A minibinder at the histidine triad of a HIT domain protein

A histidine on a beta strand, the middle member of the triad that gives the family its name, marks the site considered here on a HIT domain-containing protein from Actinomycetes. Variants of a 66-residue minibinder were compared at this site, one change per round, each against the best design so far, called the parent. All structures and binding effects described here were predicted by computation, and none was measured in a laboratory.

Target sequence: MNETHRAPDQGRLRTGPRRADISSTASCVFCAIAAEQAPATVVRRWDTVIAIRPRHPVTSGHVLVIPHTHVADVGVDPTVSAHTMACAAELAAELAACNVITSRGSAATQSVFHLHVHVVPRAGGDGLPLPWTPQQAAQQAVASPAGARS

Starting binder sequence: RRYSLDGVSSPWMLQLMLLEYGDLLAYAAENPEISEEEREELRRFFEELRRRYYERRRARRAAAAR

The predicted pose of the binder on its target:
């Protein structure tokens, strides 16, 4: 049983600390960014949390909110997760609309095993999907059967 | 095989992958424990992921405009 380290070493994953908790913190780029030892475009800093611009944002204003504490995901330490979310909420409050997303585990597509929370601004017609986008598309297809009208 | 889009057709799953693997690609550039071969494999995967995502996003935007 163990922690999923999960991260670049994706061969297994469950609990406790990773393979060698030591190696995961030593090679974690988010730890290095939070310690100002690796480059990132910083949007905001709090005492124990940093917000940065991702290298490949899905939309304008997309940011990552990352605790200094190395925990693998939102389920590992609820106190760290709660504080990280409080910081993300400050950024969310500045936006007219957004989604706040974090993933735990490879099945949810997590690929870097240091907790990070995406704040993704939204606007009407932006084309960004949601879990229910296929249902909405099917509903619109029924409302325009032949596709002849707009 | 380390990264695959086989069987992935949901726009939501493509977006989750894009959100996550973009960070992994940036991470790999800074991590000396990741070989150049693995970085290149990840880069090719991410480019294909982006291509599929934006193709579907464009189609959704066109449909919404009707």
């Amino acid at each position: 049983m163990n922690e999923t380290h999960r991260a670049p070493d994706q061969g297994r994953l469950r609990t406790g600390p990773r393979r060698a908790d030591i190696s995961s913190t030593a090679s974690c780029v988010f730890c290095a960014i939070a310690a100002e030892q690796a480059p990132a475009t910083v949007v905001r800093r709090w005492d124990t949390v940093i917000a940065i611009r991702p290298r490949h944002p899905v939309t304008s204003g997309h940011v990552l909110v990352i605790p200094h504490t190395h925990v693998a995901d939102v389920g590992v330490d609820p106190t760290v997760s709660a504080h990280t979310m409080a910081c993300a909420a400050e950024l969310a409050a500045e936006l007219a609309a957004c989604n706040v997303i974090t993933s735990r585990g490879s099945a949810a597509t997590q690929s870097v095993f240091h907790l990070h929370v995406h704040v993704v601004p939204r606007a009407g017609g932006d084309g960004l999907p949601l879990p229910w986008t296929p249902q909405q598309a099917a509903q619109q297809a029924v409302a325009s059967p032949a596709g002849a009208r707009s | 095989r380390r990264y695959s889009l086989d069987g992935v057709s949901s726009p939501w799953m493509l977006q989750l992958m894009l959100l996550e693997y973009g960070d992994l690609l940036a991470y790999a550039a800074e991590n000396p424990e990741i070989s150049e071969e693995e970085r290149e494999e990840l880069r090719r995967f991410f480019e294909e992921l982006r291509r599929r995502y934006y193709e579907r996003r464009r189609a959704r935007r066109a449909a919404a405009a009707r």

In the starting model, the binder's first helix lay across the site, with its E20 hydrogen-bonded to that histidine, target H116, and to nearby H118. Early in this helix, binder W12 rested against target I101 and the loop from P129 to P131, while toward the far end binder Y27 met target C28 and V29. The second helix brought binder F46 to target H56, and binder R57, R60 and R61 to the target loop from G125 to P129.

Round 1 tested L16F, and predicted binding was weakened relative to the parent. Binder L16, in the first helix, had rested on target T109 and formed a hydrogen bond to it through its own backbone. With phenylalanine there, the binder could not be placed reliably. A rigid ring may have been too bulky where the backbone approached the target so closely. Leucine was retained.

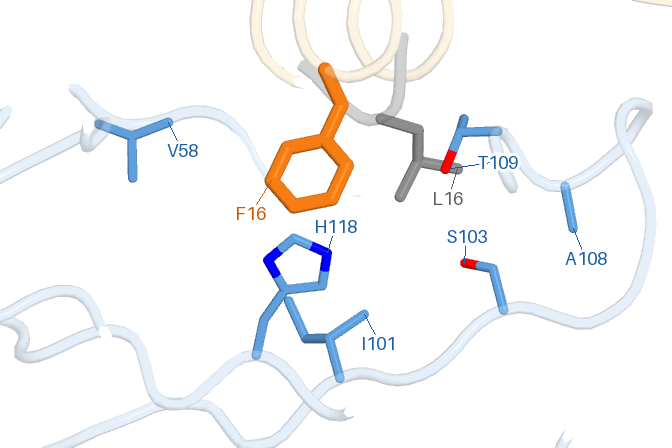
L16F is shown with the old side chain in gray, the new one in orange, and target residues, including I101, A108 and T109, in blue. Dashes in these pictures mark polar contacts in a single prediction; a bond that most other predictions lack is treated as absent in the text.

In round 2, L19R gave a worse binder by prediction. The parent's L19, a turn further along the helix, lay against target V58 and H118, whereas the variant had no dependable binding arrangement. The likely difficulty was the cost of taking a long, charged side chain out of water and into a space occupied by leucine. The change was dropped.

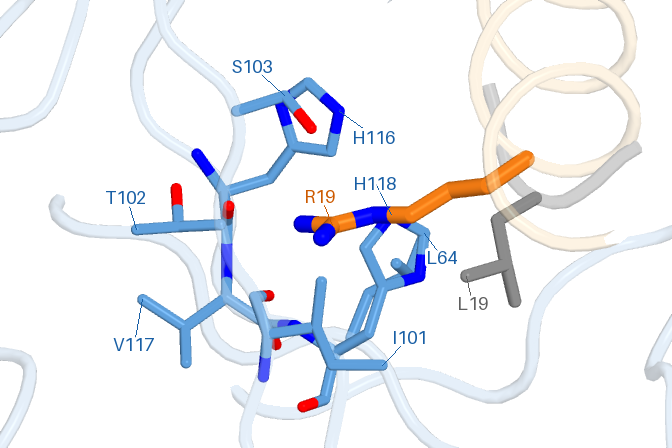
L19R, with the variant laid onto the earlier design's pose, is shown near target L64, I101, H116 and H118.

The change in round 3, I34Y, was expected to leave the complex about as stable as before. Binder I34 sat in a loop and had no lasting contact with the target, and the tyrosine only grazed target P17 and R18. So marginal an encounter apparently added little, and the parent stood.

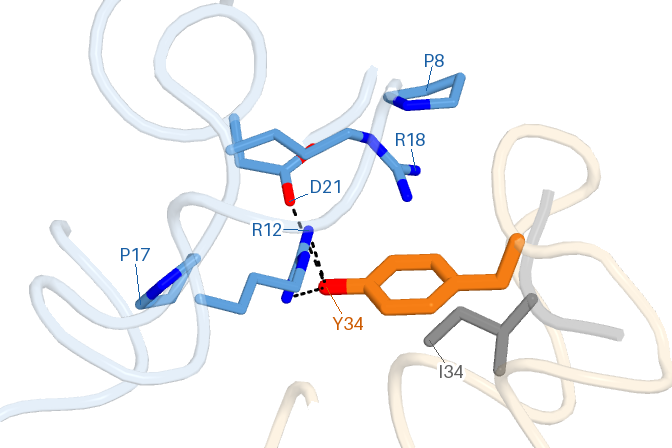
I34Y is shown with target P8, R12, P17, R18 and D21.

With R66L, in round 4, the binder was predicted to hold the target about as strongly as the parent did. Neither arginine nor leucine at the binder's C terminus engaged the target consistently, which probably explains why removing a charge mattered so little. The change was not kept.

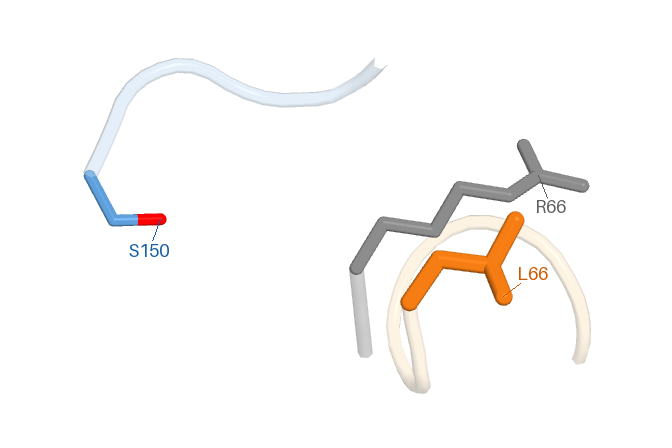
R66L is shown with target S150.

The computed comparison in round 5 placed L24A roughly level with the parent. Binder L24, in the first helix, had leaned on target S111 and V112. Alanine scarcely reached S111, while elsewhere binder P11 gained contact with target P134. The leucine's packing therefore seemed either modest in value or easily offset. With no clear gain, L24 remained.

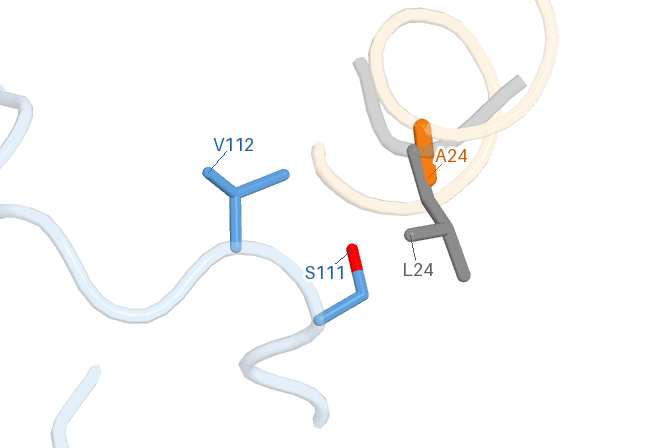
L24A is shown beside target S111 and V112.

Round 6 tested L25F, and predicted binding was improved relative to the parent. Both the old and the new side chain lay against target H56 from the first helix, and binder Y27 now also met target R55. A flat aromatic ring can offer a histidine a broader surface than a branched leucine can, which may account for the gain together with the added Y27 contact. The L25F variant became the parent.

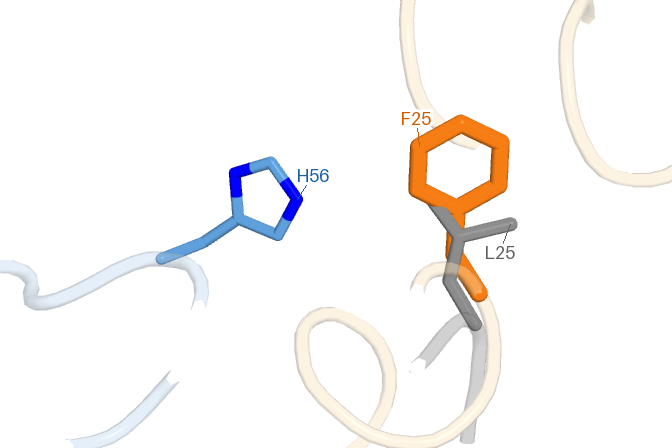
L25F is shown beside target H56.

In round 7, Y53I gave a far worse binder by prediction. Binder Y53 had reached from the second helix to target P129, and after the change no trustworthy placement of the binder emerged. Aromatic rings pair well with proline rings, and the shorter, beta-branched isoleucine may have lost that fit or disturbed the packing between the binder's helices. Tyrosine stayed.

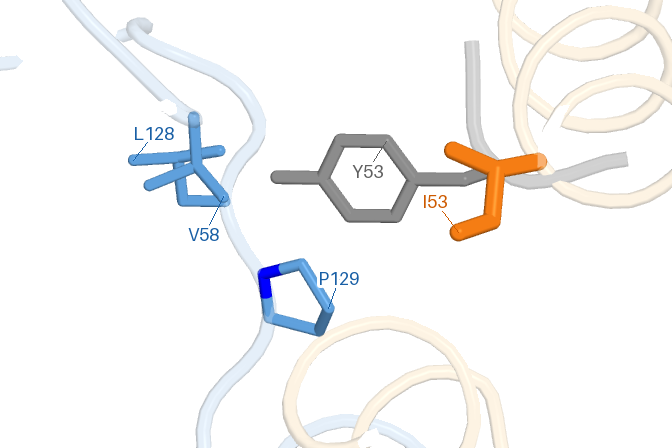
Y53I is shown with target V58, L128 and P129.

The change in round 8, Q15F, was expected to leave the strength of the complex essentially unchanged. Binder Q15, in the first helix, had touched target P129 and hydrogen-bonded to its backbone. Phenylalanine gave up that bond but spread across target V58, L128 and P129. Elsewhere, binder E20 lost its hydrogen bond to the backbone of target S111, and binder R57 lost both its bond to the backbone of target V58 and its contact with L128. Wider nonpolar contact appeared to balance these losses, and the parent was kept.

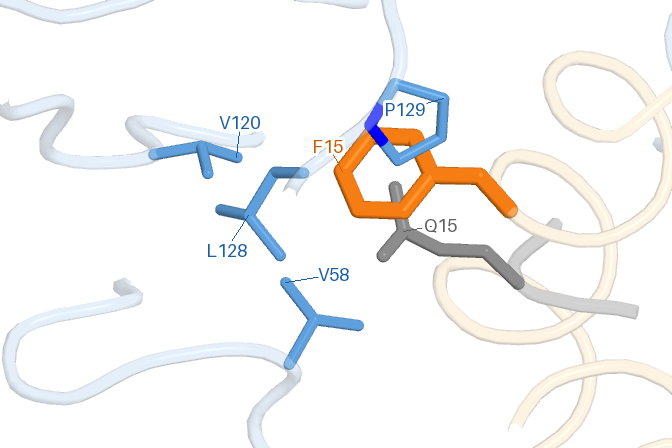
Q15F is shown among target V58, V120, L128 and P129.

With P11D, in round 9, the binder was predicted to bind about as strongly as before. Aspartate lay against target P129 just as the binder's proline had. Both residues are well suited to the beginning of a helix, where this position sat, so the exchange may have preserved the local shape. It was not carried forward.

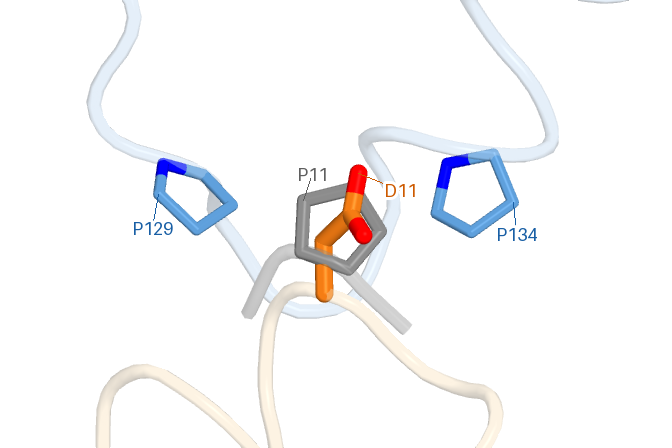
P11D is shown with target P129 and P134.

The calculation in round 10 placed F46I below the parent. Binder F46 had met target H56 from the second helix, but isoleucine made no persistent contact. Binder F25 also lost H56, and binder Y53 and R61 lost their packing with target P129 and G127, respectively. New contacts from binder G22 and D23 to the target's R55 and H56 segment evidently did not compensate. The F46 ring may have both engaged the histidine and supported F25 beside it, and it was retained.

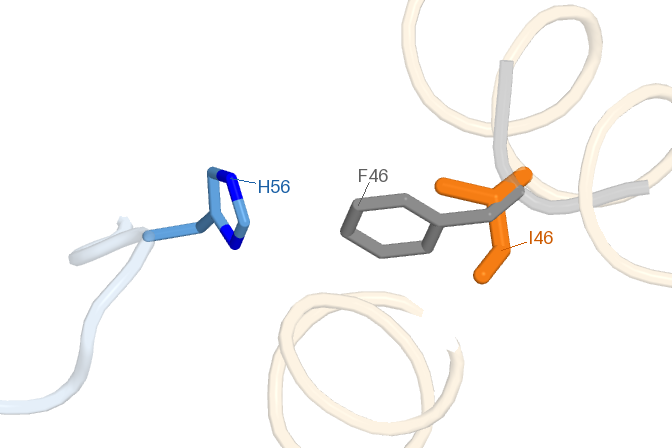
F46I is shown beside target H56.

Round 11 tested I34E, and predicted binding was weakened relative to the parent. Neither residue at this binder loop position held a contact with the target, so the contacts did not explain the result. Isoleucine remained.

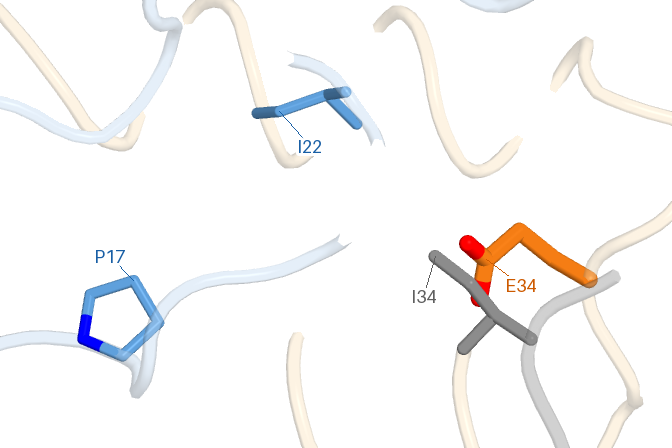
I34E is shown with target P17 and I22.

In round 12, D23L gave a better binder by prediction. In the parent, D23 of the first helix touched target P54 and hydrogen-bonded to the backbone of R55. Leucine instead settled against target F30, L64 and H116, and the binder shifted on the target. The backbone of binder A26 gained a hydrogen bond to target R55, and binder Y27 reached target F30, while binder Q15 and E20 lost their bonds to the backbones of target P129 and S111. The largely nonpolar patch probably suited leucine better than a carboxylate, which is costly to strip of water. The parent now carried L25F+D23L.

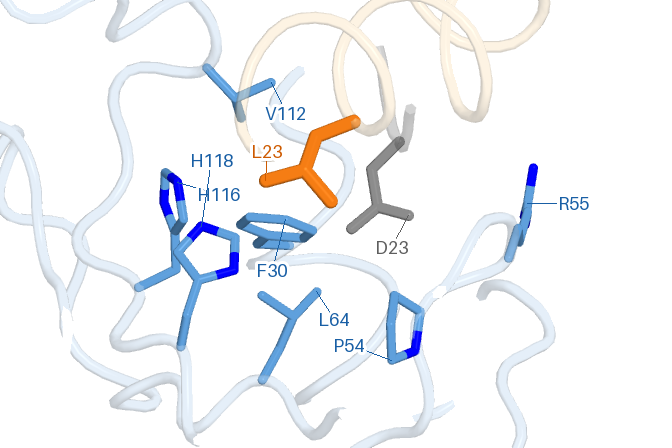
D23L is shown among target residues including F30, P54, R55, L64 and H116.

The change in round 13, F46P, was expected to weaken the complex severely. The parent's F46 had rested on target H56, whereas the variant could not be positioned with any certainty. Proline removed the ring, as isoleucine had, and also lacks the amide hydrogen needed within a helix. Distortion of the second helix could explain the larger penalty. The parent stood.

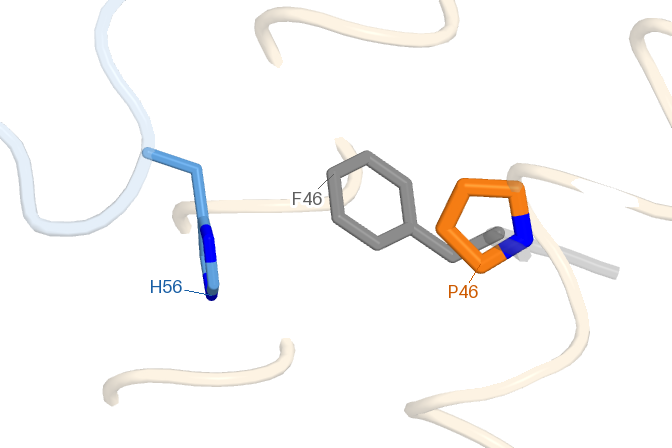
F46P is shown beside target H56.

With L24Y, in round 14, the binder was predicted to hold the target less strongly. Binder L24 touched target S111 in this parent. Tyrosine kept that contact and added one with target P17, but the binder moved from its former position. Since alanine had been tolerated in an earlier parent, excess bulk was a plausible cause. The change was discarded.

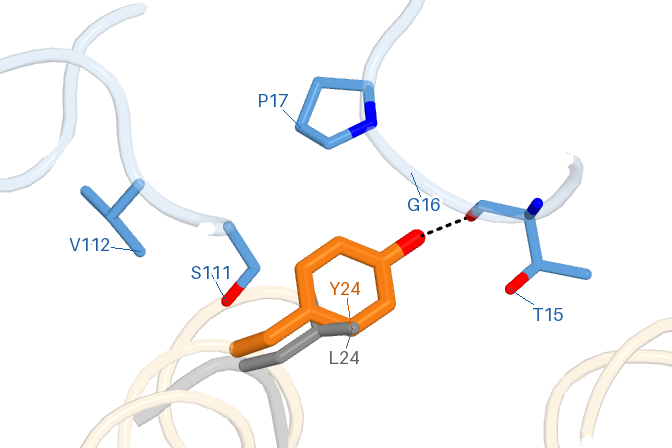
L24Y is shown with target T15, G16, P17, S111 and V112.

The computed comparison in round 15 placed L24F below the parent. Phenylalanine touched target S111, as leucine had, and again the binder was displaced. The similar outcomes with and without a hydroxyl suggested that the aromatic ring itself fitted poorly beside this target loop. Leucine was kept.

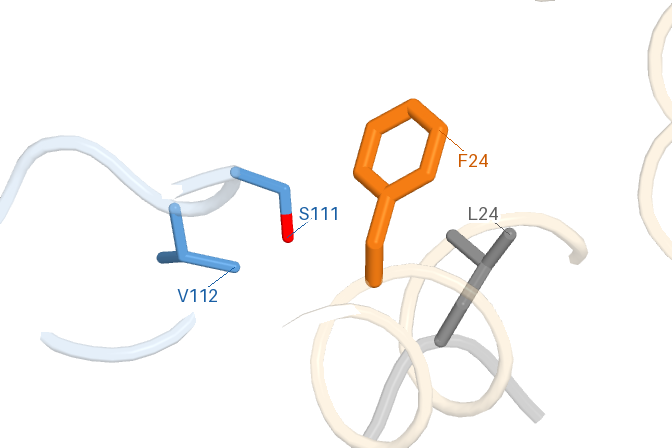
L24F is shown beside target S111 and V112.

Round 16 tested Y27L, and predicted binding was weakened relative to the parent. Binder Y27, late in the first helix, had spanned target V29, F30, I33 and R55. Leucine met target V29 and V112 in a shifted complex. Binder E20 recovered its bond to the backbone of target S111, but binder A26 lost its backbone bond to target R55. The smaller side chain seemed unable to bridge the target's helix and its R55 loop, and tyrosine stayed.

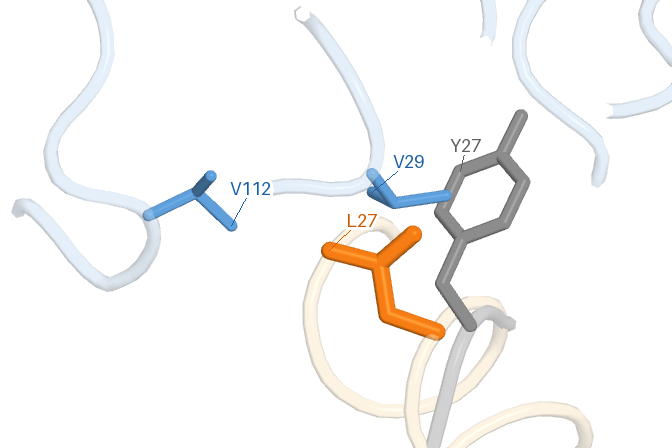
Y27L, with the old binder laid onto the new pose, is shown with target V29 and V112.

In round 17, R57G gave a far worse binder by prediction. From the second helix, R57 had hydrogen-bonded to the backbones of target V58 and D126 and lain along G127 and L128. Glycine maintained none of this, the binder shifted, and its R61 lost packing against target D126. Arginine's reach and spread of hydrogen-bond donors probably tied the binder to both target loops, and glycine may also have loosened the helix. Arginine was retained.

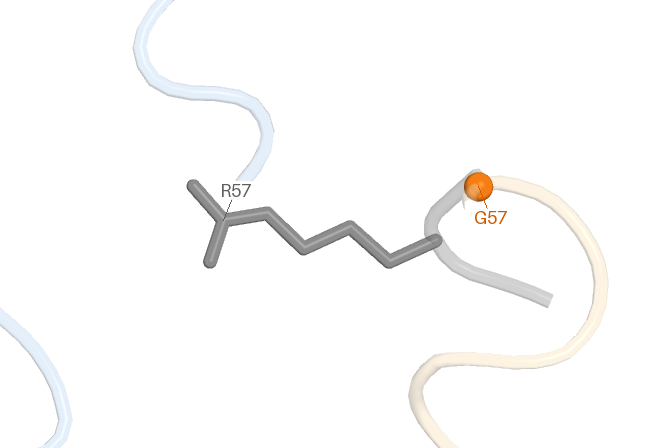
R57G is shown with the old binder laid onto the new pose and no target residue close enough to be drawn.

The change in round 18, L18Y, was expected to strengthen the complex. Binder L18, in the first helix, had rested on target V58, and tyrosine kept the same partner. The ring may have covered the valine more fully, although the contacts alone did not reveal the reason. The change was carried forward.

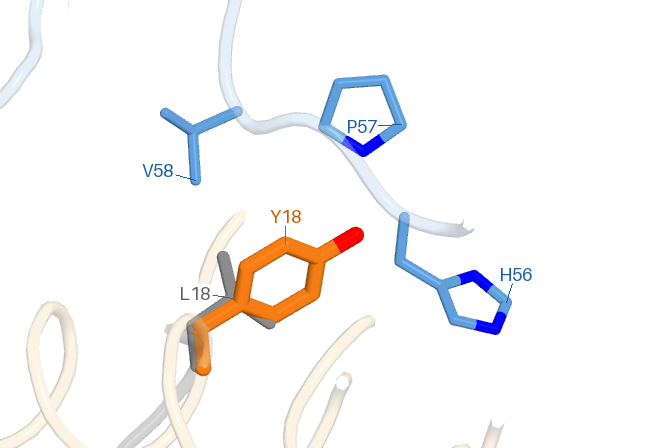
L18Y is shown with target H56, P57 and V58.

The best design overall carried L18Y+D23L+L25F. It ranked far above the starting binder in predicted binding, and its interface was modelled with confidence.

Final binder sequence: RRYSLDGVSSPWMLQLMYLEYGLLFAYAAENPEISEEEREELRRFFEELRRRYYERRRARRAAAAR

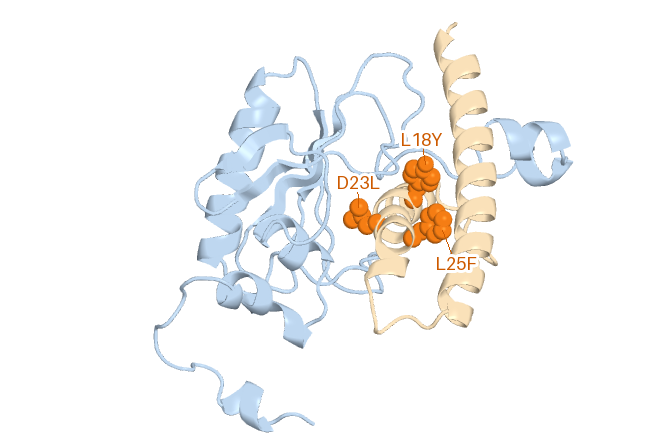
The whole final complex is shown with the target in pale blue, the binder in pale orange, and the side chains of L18Y+D23L+L25F as orange spheres.

Against this target, the predictions favored a helix that surrounded a polar contact with well-fitted nonpolar side chains. Binder E20 bonded to target H116 and H118 in both the starting and final models, and binder W12 lay against target I101 and the P129 loop, though neither position was varied. Beside E20, leucine was preferred to aspartate at binder position 23, facing target F30 and L64, and to arginine at position 19, facing target V58 and H118.

Aromatic rings were favored at particular binder positions: Y18 against target V58, F25 and F46 against target H56, and Y27 across target V29, F30, I33 and R55. Binder Y53 was also strongly preferred to isoleucine, although it was not among the final interface contacts. On the second helix, the predictions favored keeping R57, with its hydrogen bonds to the target backbone at V58 and D126.

The changes to avoid were rings at binder positions 16 and 24, beside the target loop from T109 to V112, along with proline or isoleucine at 46, glycine at 57 and, for reasons the contacts left open, glutamate at 34. Positions 11, 15 and 66 tolerated the substitutions tried. Every predicted gain came from a position that already touched the target and received a more hydrophobic or an aromatic side chain.